The surface that this binder covers on its target, a DUF3022 family protein from Burkholderiaceae, is made up of a strand, the loop that follows it, a neighboring loop and one side of a helix. The binder is a helical minibinder of 88 residues. Every structure and outcome here comes from computation, and none from experiment.

Target sequence: MARPPFLFNDPLREHLARVISDLLPETAHFTDTQTEGGHPALRIDWTVSPFSRRHSKVTLDVVFVDSSLARYAAAPLNERARAEAVLRAYVEAVIGSMEEQYALGKETEPVSEVELGREFA

Starting binder sequence: MALSEEERKARLAELQEELWELGDEFERRVADPRRPLSKEEIREHYRRMSEVGHEIERAKSEEDEEESRQALVRAEKLLREARAALRR

Folding the sequences together gives this model.
């Protein structure tokens, strides 16, 4: 199985992308990025409703605010595992919401953002 | 026994069209008040058809010919399963 979409300069975000990769189709593309405000982010691109003639390419930015990524990096392994569970729960909920909206015939936003602060780390 | 690259591309185009036809059928099925689907059933049909679409995407984009062929085989199987599930 070849999954080409991990394009990272930051090994920490690469690891976090791998933590959530099974929540997304294998064609999903993961990159690190930064918001205009300078917050590190994990960017995820994939196709919603690929069976529809009106399918859409969407982007989800997972933004690490309030120095949460730095706190994750400094945390012991058990605290990292807790943070990773939070990340998975947030991403799963956002993906599920986007897919439900498509199943009900609603337009989705082409770019969405979720912020992870002290609840993450 | 492998299809040529040209044959594989043609087959993928056929599968894509078949999947779009199934998507159209899904929309009609959701709208049919005589045999209503639950939210859970709608989500499951969505999931099955999405899986087919993502395998077709993978087959089209994969540089490794053998991986592309395997994705095509998976897409055909998943499409048959998705179609059967919708027509139950």
């Amino acid at each position: 199985m070849a999954r080409p979409p991990f394009l990272f300069n930051d090994p920490l975000r690469e690891h976090l992308a791998r933590v959530i990769s099974d929540l997304l189709p294998e064609t999903a593309h993961f990159t690190d990025t930064q918001t205009e405000g300078g917050h590190p982010a994990l960017r995820i691109d994939w196709t919603v409703s690929p069976f529809s003639r009106r399918h859409s390419k969407v982007t989800l930015d997972v933004v690490f605010v309030d120095s949460s990524l730095a706190r994750y990096a400094a945390a012991p392994l058990n605290e990292r595992a807790r943070a990773e569970a939070v990340l998975r729960a947030y991403v799963e909920a956002v993906i599920g919401s986007m897919e439900e909206q498509y199943a009900l015939g609603k337009e989705t936003e082409p770019v969405s953002e979720v912020e992870l602060g002290r609840e993450f780390a | 026994m492998a299809l040529s690259e040209e044959e594989r591309k043609a087959r993928l185009a056929e599968l894509q069209e078949e999947l779009w036809e199934l998507g159209d059928e899904f929309e009609r099925r959701v709208a049919d008040p005589r045999r209503p689907l639950s939210k859970e059933e709608i989500r499951e049909h969505y999931r099955r058809m999405s899986e087919v679409g993502h395998e077709i995407e993978r087959a089209k984009s994969e540089e490794d010919e053998e991986e592309s062929r395997q994705a095509l085989v998976r897409a055909e199987k998943l499409l048959r399963e998705a179609r059967a599930a919708l027509r139950r």

All changes are in the binder. Each mutant is compared with its parent, the best design up to that point.

What happens when serine 50 goes to methionine and glutamate 57 to serine? Both lie in helix 2, where Ser50 rests against target Pro50 and Glu57 hydrogen-bonds to target Thr27 and Thr47.

Prediction: Computed binding goes down sharply, and the mutant cannot be placed reliably on the target. Crowding by methionine, lost hydrogen bonds or both could be responsible.

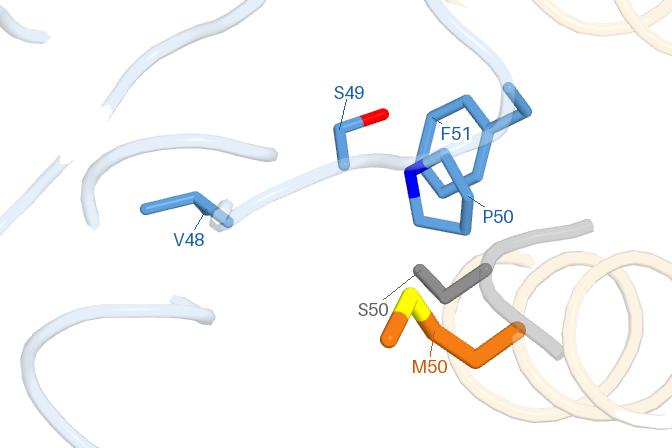
Serine 50 to methionine near target residues Val48 to Phe51, with the old side chain gray, the new one orange and the target blue. Each close-up shows one of several predicted models, with close polar atoms joined by dashes; some don't hold up in repeat predictions, and the text doesn't count them.

In helix 2, Arg43 forms a salt bridge with target Glu100. What does changing arginine 43 to glutamate do?

Prediction: The change is computed to be unfavorable. Glu43 has no lasting contact with the target, probably because the two negative charges repel.

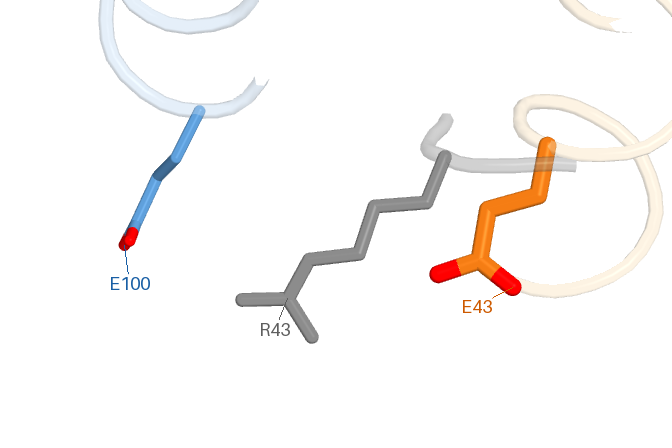
Arginine 43 to glutamate, with target Glu100.

What about serine 50 to arginine with histidine 54 to glutamate? Both original residues touch target Pro50, and His54 also meets target Pro25 and Thr47.

Prediction: The pair is predicted to be strongly deleterious, leaving no well-defined complex. Charged side chains may be poor partners for these nonpolar proline rings.

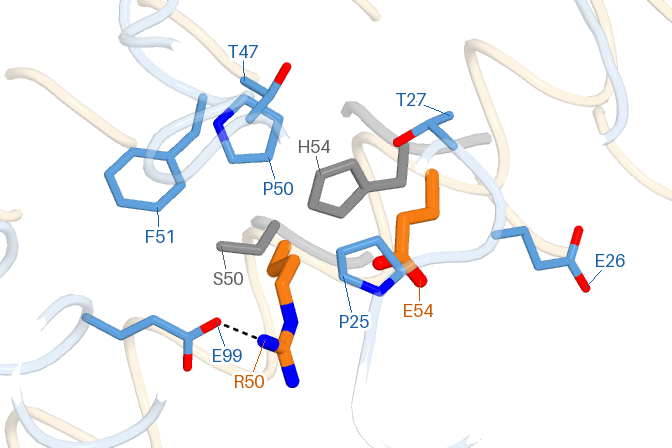
Serine 50 to arginine and histidine 54 to glutamate, around target Pro25, Thr47 and Pro50.

Trp20, in helix 1, lies against target Ser52 and Arg53. How does tryptophan 20 to histidine fare alongside histidine 54 to asparagine, at the target's two prolines?

Prediction: Computed binding goes down, and the binder's placement becomes uncertain. Both replacements are smaller, so either may cover less of the target.

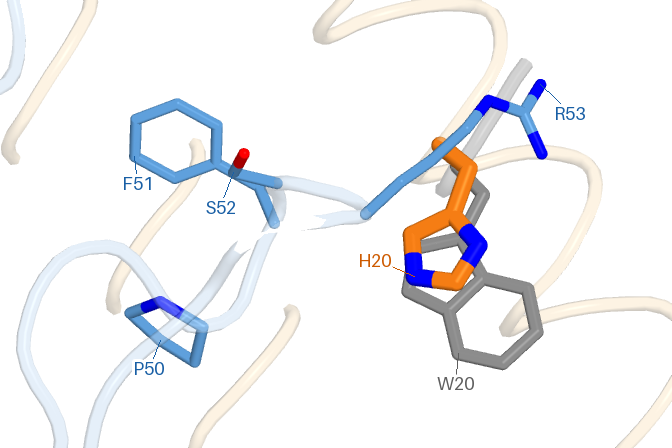
Tryptophan 20 to histidine, beside target Phe51, Ser52 and Arg53.

What follows from changing glutamate 21 to glutamine and methionine 49 to alanine? Glu21 in helix 1 only grazes target Arg53, while Met49 in helix 2 presses on target Phe51.

Prediction: This mutant is computed to be very unfavorable, with no dependable bound arrangement. Alanine plausibly leaves a gap beside the aromatic ring, though the two changes are not separated.

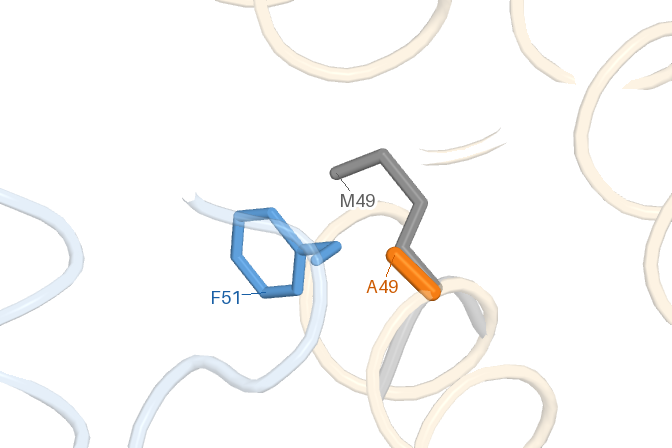
Methionine 49 to alanine, overlaid on the parent's pose beside target Phe51.

And methionine 49 to leucine, at that same contact, with arginine 58 to histidine? Arg58, late in helix 2, makes a salt bridge with target Glu26.

Prediction: Computed binding goes up, and this mutant replaces the starting design as the parent. Leu49 keeps the contact with target Phe51, His58 brushes target Ala2, Glu26 and Thr27, and binder Glu57 now packs against target Thr27. Leucine may fit the ring better, or the shorter histidine may let its neighbor settle closer.

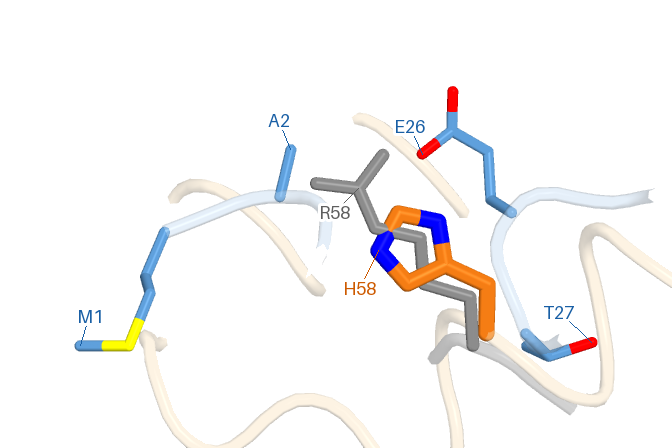
Arginine 58 to histidine, with target Ala2, Glu26 and Thr27.

Tyr46, in helix 2, hydrogen-bonds to the backbone and side chain of target Ser49 and contacts target Phe51, Glu99, Tyr102 and Ala103. What comes of changing tyrosine 46 to threonine?

Prediction: The change is predicted to be deleterious. Thr46 retains only target Phe51 and Ala103, although binder Glu27 gains a hydrogen bond to target Ser52. Threonine is presumably too short to fill the space between the target's loop and helix.

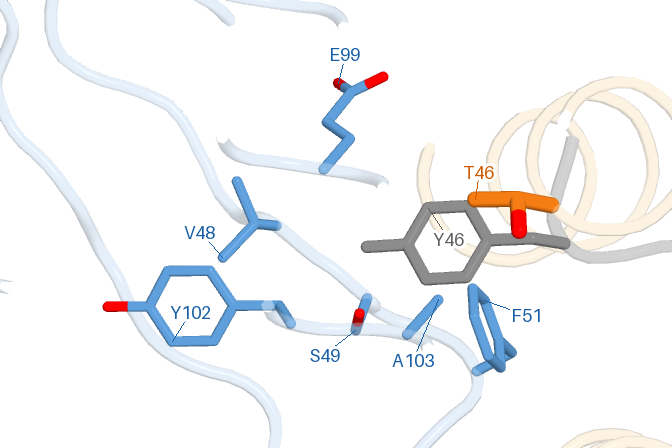
Tyrosine 46 to threonine, among target Ser49, Phe51, Glu99, Tyr102 and Ala103.

What is the effect of glycine 23 to alanine with histidine 54 to glutamine? Gly23 in helix 1 skims target Phe51. His54 sits against target Pro25, Thr47 and Pro50, and hydrogen-bonds to that threonine's backbone.

Prediction: Computed binding drops steeply, and no clear docking emerges. Glutamine may be a poor substitute for a flat ring, or the added methyl group may crowd target Phe51.

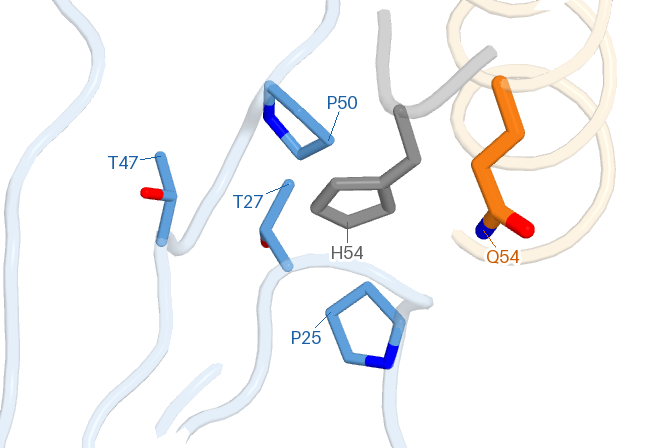
Histidine 54 to glutamine, with target Pro25, Thr27, Thr47 and Pro50.

Arg43 pairs with target Glu100, while Glu57 bonds to target Thr27 and Thr47 and forms a salt bridge with target Lys57. What if arginine 43 goes to lysine and glutamate 57 to leucine?

Prediction: The pair is predicted to be neutral, so the parent stays. Lys43 holds no steady contact, and Leu57 leans on target Thr47. These polar interactions appear replaceable, perhaps because nonpolar packing offsets their loss.

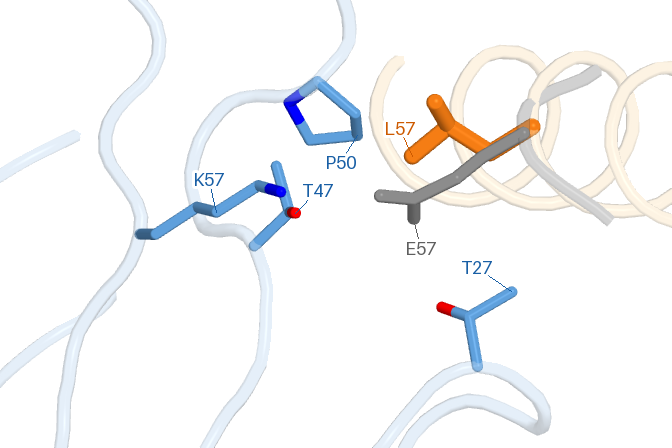
Glutamate 57 to leucine, near target Thr27, Thr47, Pro50 and Lys57.

Phe26, in helix 1, meets target Phe51. How does phenylalanine 26 to glycine do together with glutamate 57 to serine, opposite the target's two threonines?

Prediction: The combination is computed to be highly unfavorable, and the binder finds no convincing position. Glycine removes an aromatic contact and tends to destabilize helices, though the shortened residue 57 may also contribute.

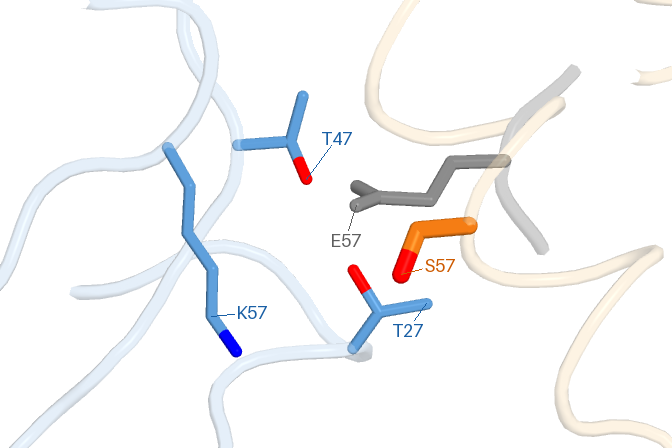
Glutamate 57 to serine, with target Thr27, Thr47 and Lys57.

Val30, further along helix 1, has no consistent contact with the target. What does valine 30 to lysine do?

Prediction: The change is computed to be favorable and is carried forward. Lys30 hydrogen-bonds to the backbone of target Ala103. Its long side chain and terminal amine likely reach a carbonyl that valine cannot use.

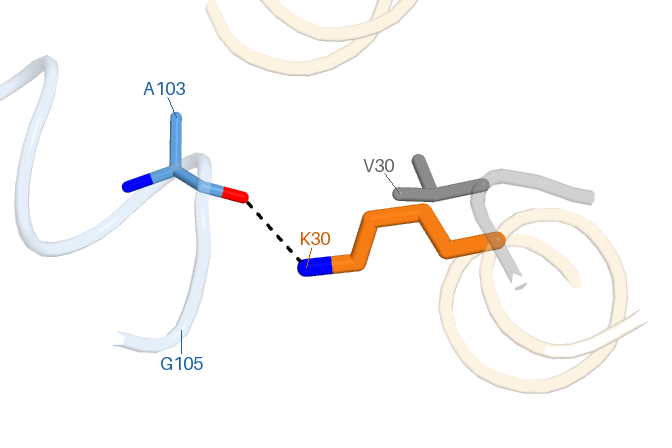
Valine 30 to lysine, with target Ala103 and Gly105.

What about tryptophan 20 to tyrosine with arginine 43 to valine? Trp20 covers target Ser52 and Arg53, and Arg43 both packs against target Glu100 and pairs with its charge.

Prediction: The mutant is predicted to be beneficial and becomes the parent. Tyr20 adds target Phe51 to the old contacts, and Val43 still touches target Glu100. Elsewhere, binder Glu17 gains a salt bridge to target Arg53, binder Lys39 meets target Leu104 and binder Tyr46 meets target Glu99, while His54 loses its packing against target Thr47. A closer overall fit may explain the gain, which cannot be assigned to either change alone.

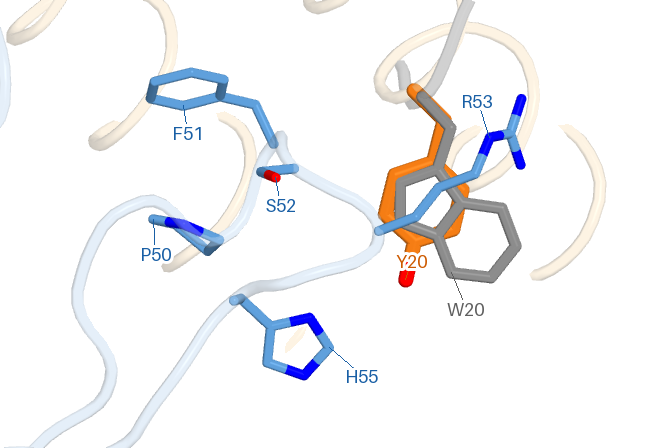
Tryptophan 20 to tyrosine, beside target Phe51, Ser52 and Arg53.

In helix 2, Gly53 just reaches target Pro50 and His58 now rests on target Glu26. What results from glycine 53 to tyrosine and histidine 58 to lysine?

Prediction: Computed binding goes far down. Tyr53 presses on target Pro50, Lys58 scarcely meets target Glu26, and the binder shifts. Its Tyr46 loses a hydrogen bond to target Ser49 and contact with target Glu99 and Tyr102, suggesting that the new ring acts as a wedge.

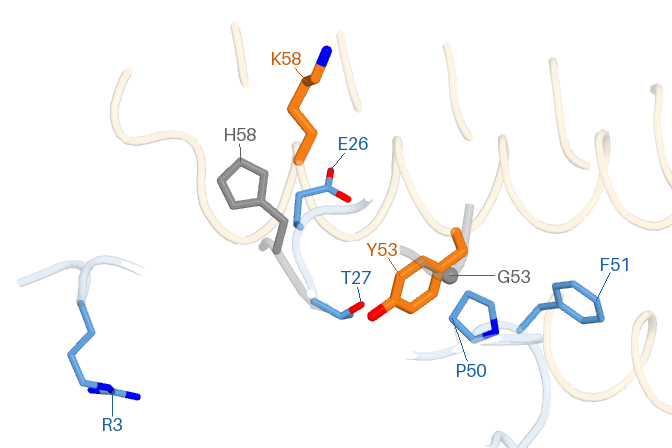
Glycine 53 to tyrosine and histidine 58 to lysine, near target Glu26, Thr27, Pro50 and Phe51.

Binder Phe26 and Leu49 both contact target Phe51. What happens with phenylalanine 26 to glycine and leucine 49 to phenylalanine?

Prediction: The pair is predicted to be severely deleterious, with no trustworthy placement. A ring on helix 2 apparently cannot replace the one removed from helix 1, and may itself be too bulky.

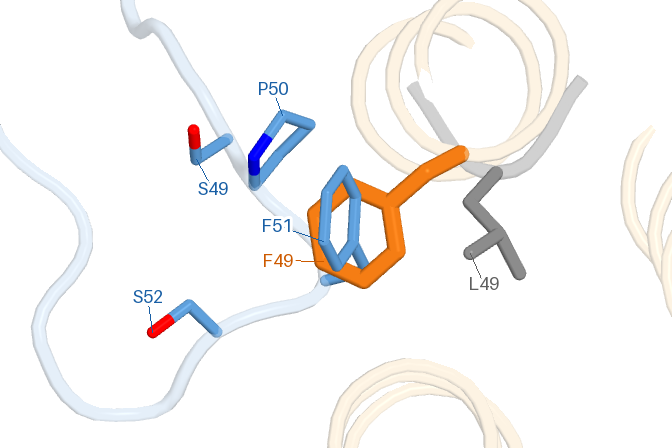
Leucine 49 to phenylalanine, overlaid on the parent's pose near target residues Ser49 to Ser52.

How does phenylalanine 26 to isoleucine, again at target Phe51, fare with histidine 54 to methionine? His54 contacts target Pro25 and Pro50 and bonds to the backbone of target Thr47.

Prediction: A large fall in computed binding follows, and the complex is poorly defined. Hydrophobic character alone seems insufficient, since the mutant gives up two rings and histidine's hydrogen-bonding nitrogens.

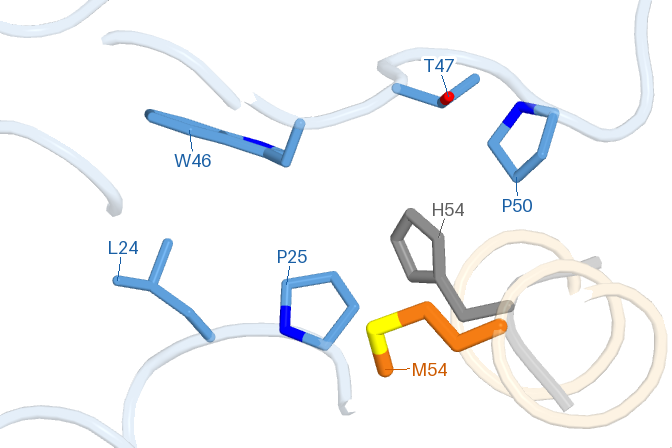
Histidine 54 to methionine, overlaid on the parent's pose with target Pro25, Thr47 and Pro50.

Glu67, in helix 3, makes only glancing contact with target Arg3. What does glutamate 67 to aspartate do?

Prediction: Computed binding is essentially unchanged, and the parent is kept. The shorter Asp67 has no persistent partner on the target, so the original contact probably contributes little.

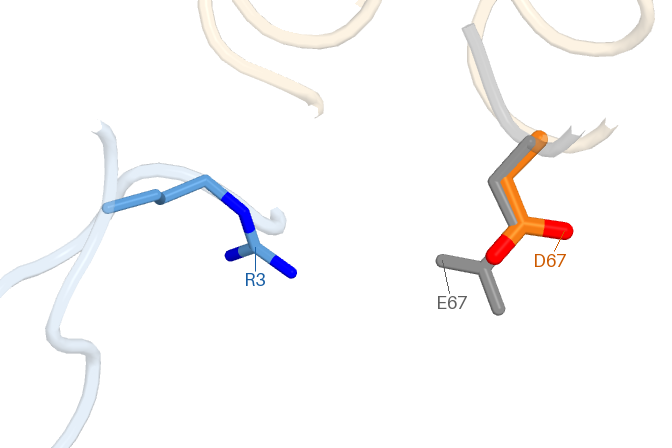
Glutamate 67 to aspartate, with target Arg3.

What about tyrosine 46 to valine with glutamate 57 to asparagine? Tyr46 spans the target's loop and helix, and Glu57 bonds to target Thr27 and Thr47.

Prediction: Together they are computed to be strongly unfavorable. Val46 keeps only target Phe51 and Ala103, and Asn57 lightly touches target Thr27 and Pro50. Binder Lys30, Ile42 and Val43 also lose contacts with the target helix, which suggests that this whole side loosens.

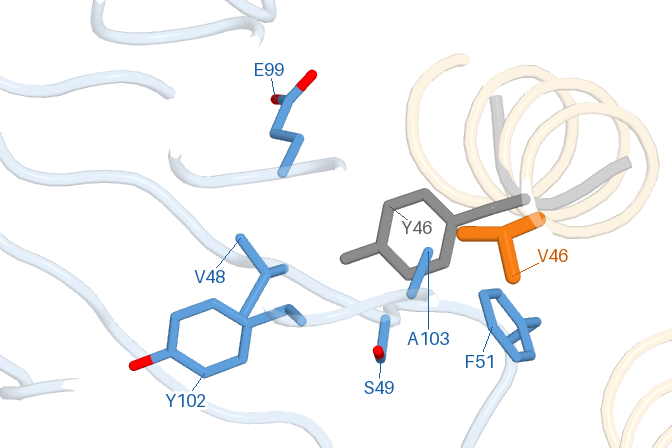
Tyrosine 46 to valine, among target Ser49, Phe51, Glu99, Tyr102 and Ala103.

What is the effect of glycine 53 to valine alone, where the parent only brushes target Pro50?

Prediction: The change is predicted to be highly deleterious. Val53 contacts target Pro50 and Phe51, but the binder moves. Its Tyr46 parts from target Glu99 and Tyr102, its Arg47 loses a salt bridge to target Glu99, and its Lys39 approaches the like charge of target Lys106. As with tyrosine here, the likely problem is lack of room.

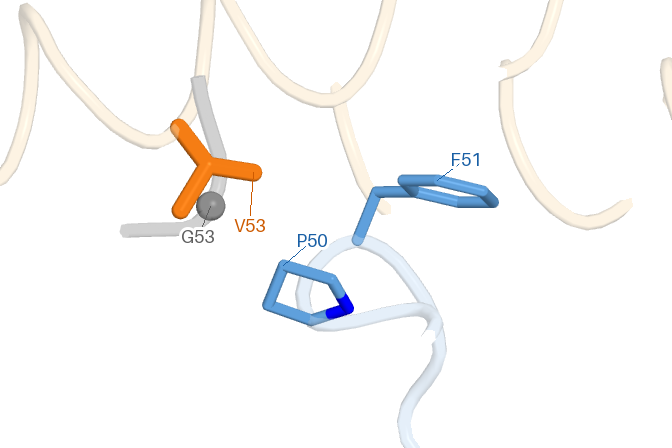
Glycine 53 to valine, with target Pro50 and Phe51.

Glu62 sits in a binder loop without a regular partner on the target. What comes of glutamate 62 to phenylalanine?

Prediction: The change is computed to be neutral and is not adopted. Phe62 grazes target Glu26 and Thr27, while binder Glu67 comes near the negative charge of target Glu26. The ring may be too peripheral to bury much surface.

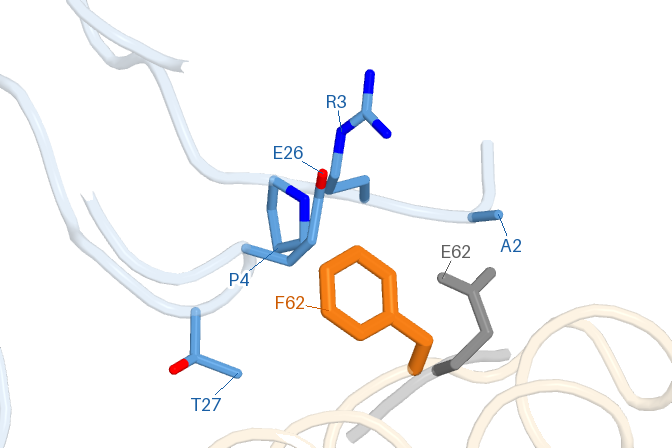
Glutamate 62 to phenylalanine, near target Arg3, Glu26 and Thr27.

The best design overall carries tryptophan 20 to tyrosine, valine 30 to lysine, arginine 43 to valine, methionine 49 to leucine and arginine 58 to histidine. Its computed binding is far better than that of the starting design, and its interface is predicted with confidence.

Final binder sequence: MALSEEERKARLAELQEELYELGDEFERRKADPRRPLSKEEIVEHYRRLSEVGHEIEHAKSEEDEEESRQALVRAEKLLREARAALRR

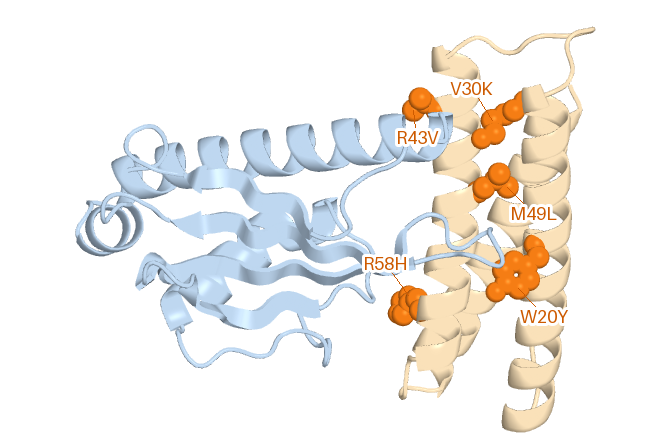
The final complex, with the target pale blue, the binder pale orange and the side chains that differ from the start as orange spheres.

The predictions favor a binder that surrounds target Phe51 with aromatic and aliphatic side chains, here Leu19, Tyr20, Phe26, Tyr46 and Leu49. Position 46 is best served by tyrosine, which bonds to target Ser49 while reaching the target helix. Opposite target Pro50 they favor the small Ser50 and Gly53, along with His54, which combines ring packing with a backbone hydrogen bond. Single changes support the preferences at binder positions 46 and 53, whereas those at 20, 26, 49, 50 and 54 rest on paired changes.

Along the target helix, the predictions favor a long hydrogen-bond donor such as Lys30 for the backbone of target Ala103. Salt bridges from binder positions 43, 57 and 58 appear dispensable, and the changes at 62 and 67 make little difference. The models disfavor a negative charge facing target Glu100, bulk at binder position 53, a short side chain at 46 and, most likely, any hollowing out of the pocket around target Phe51.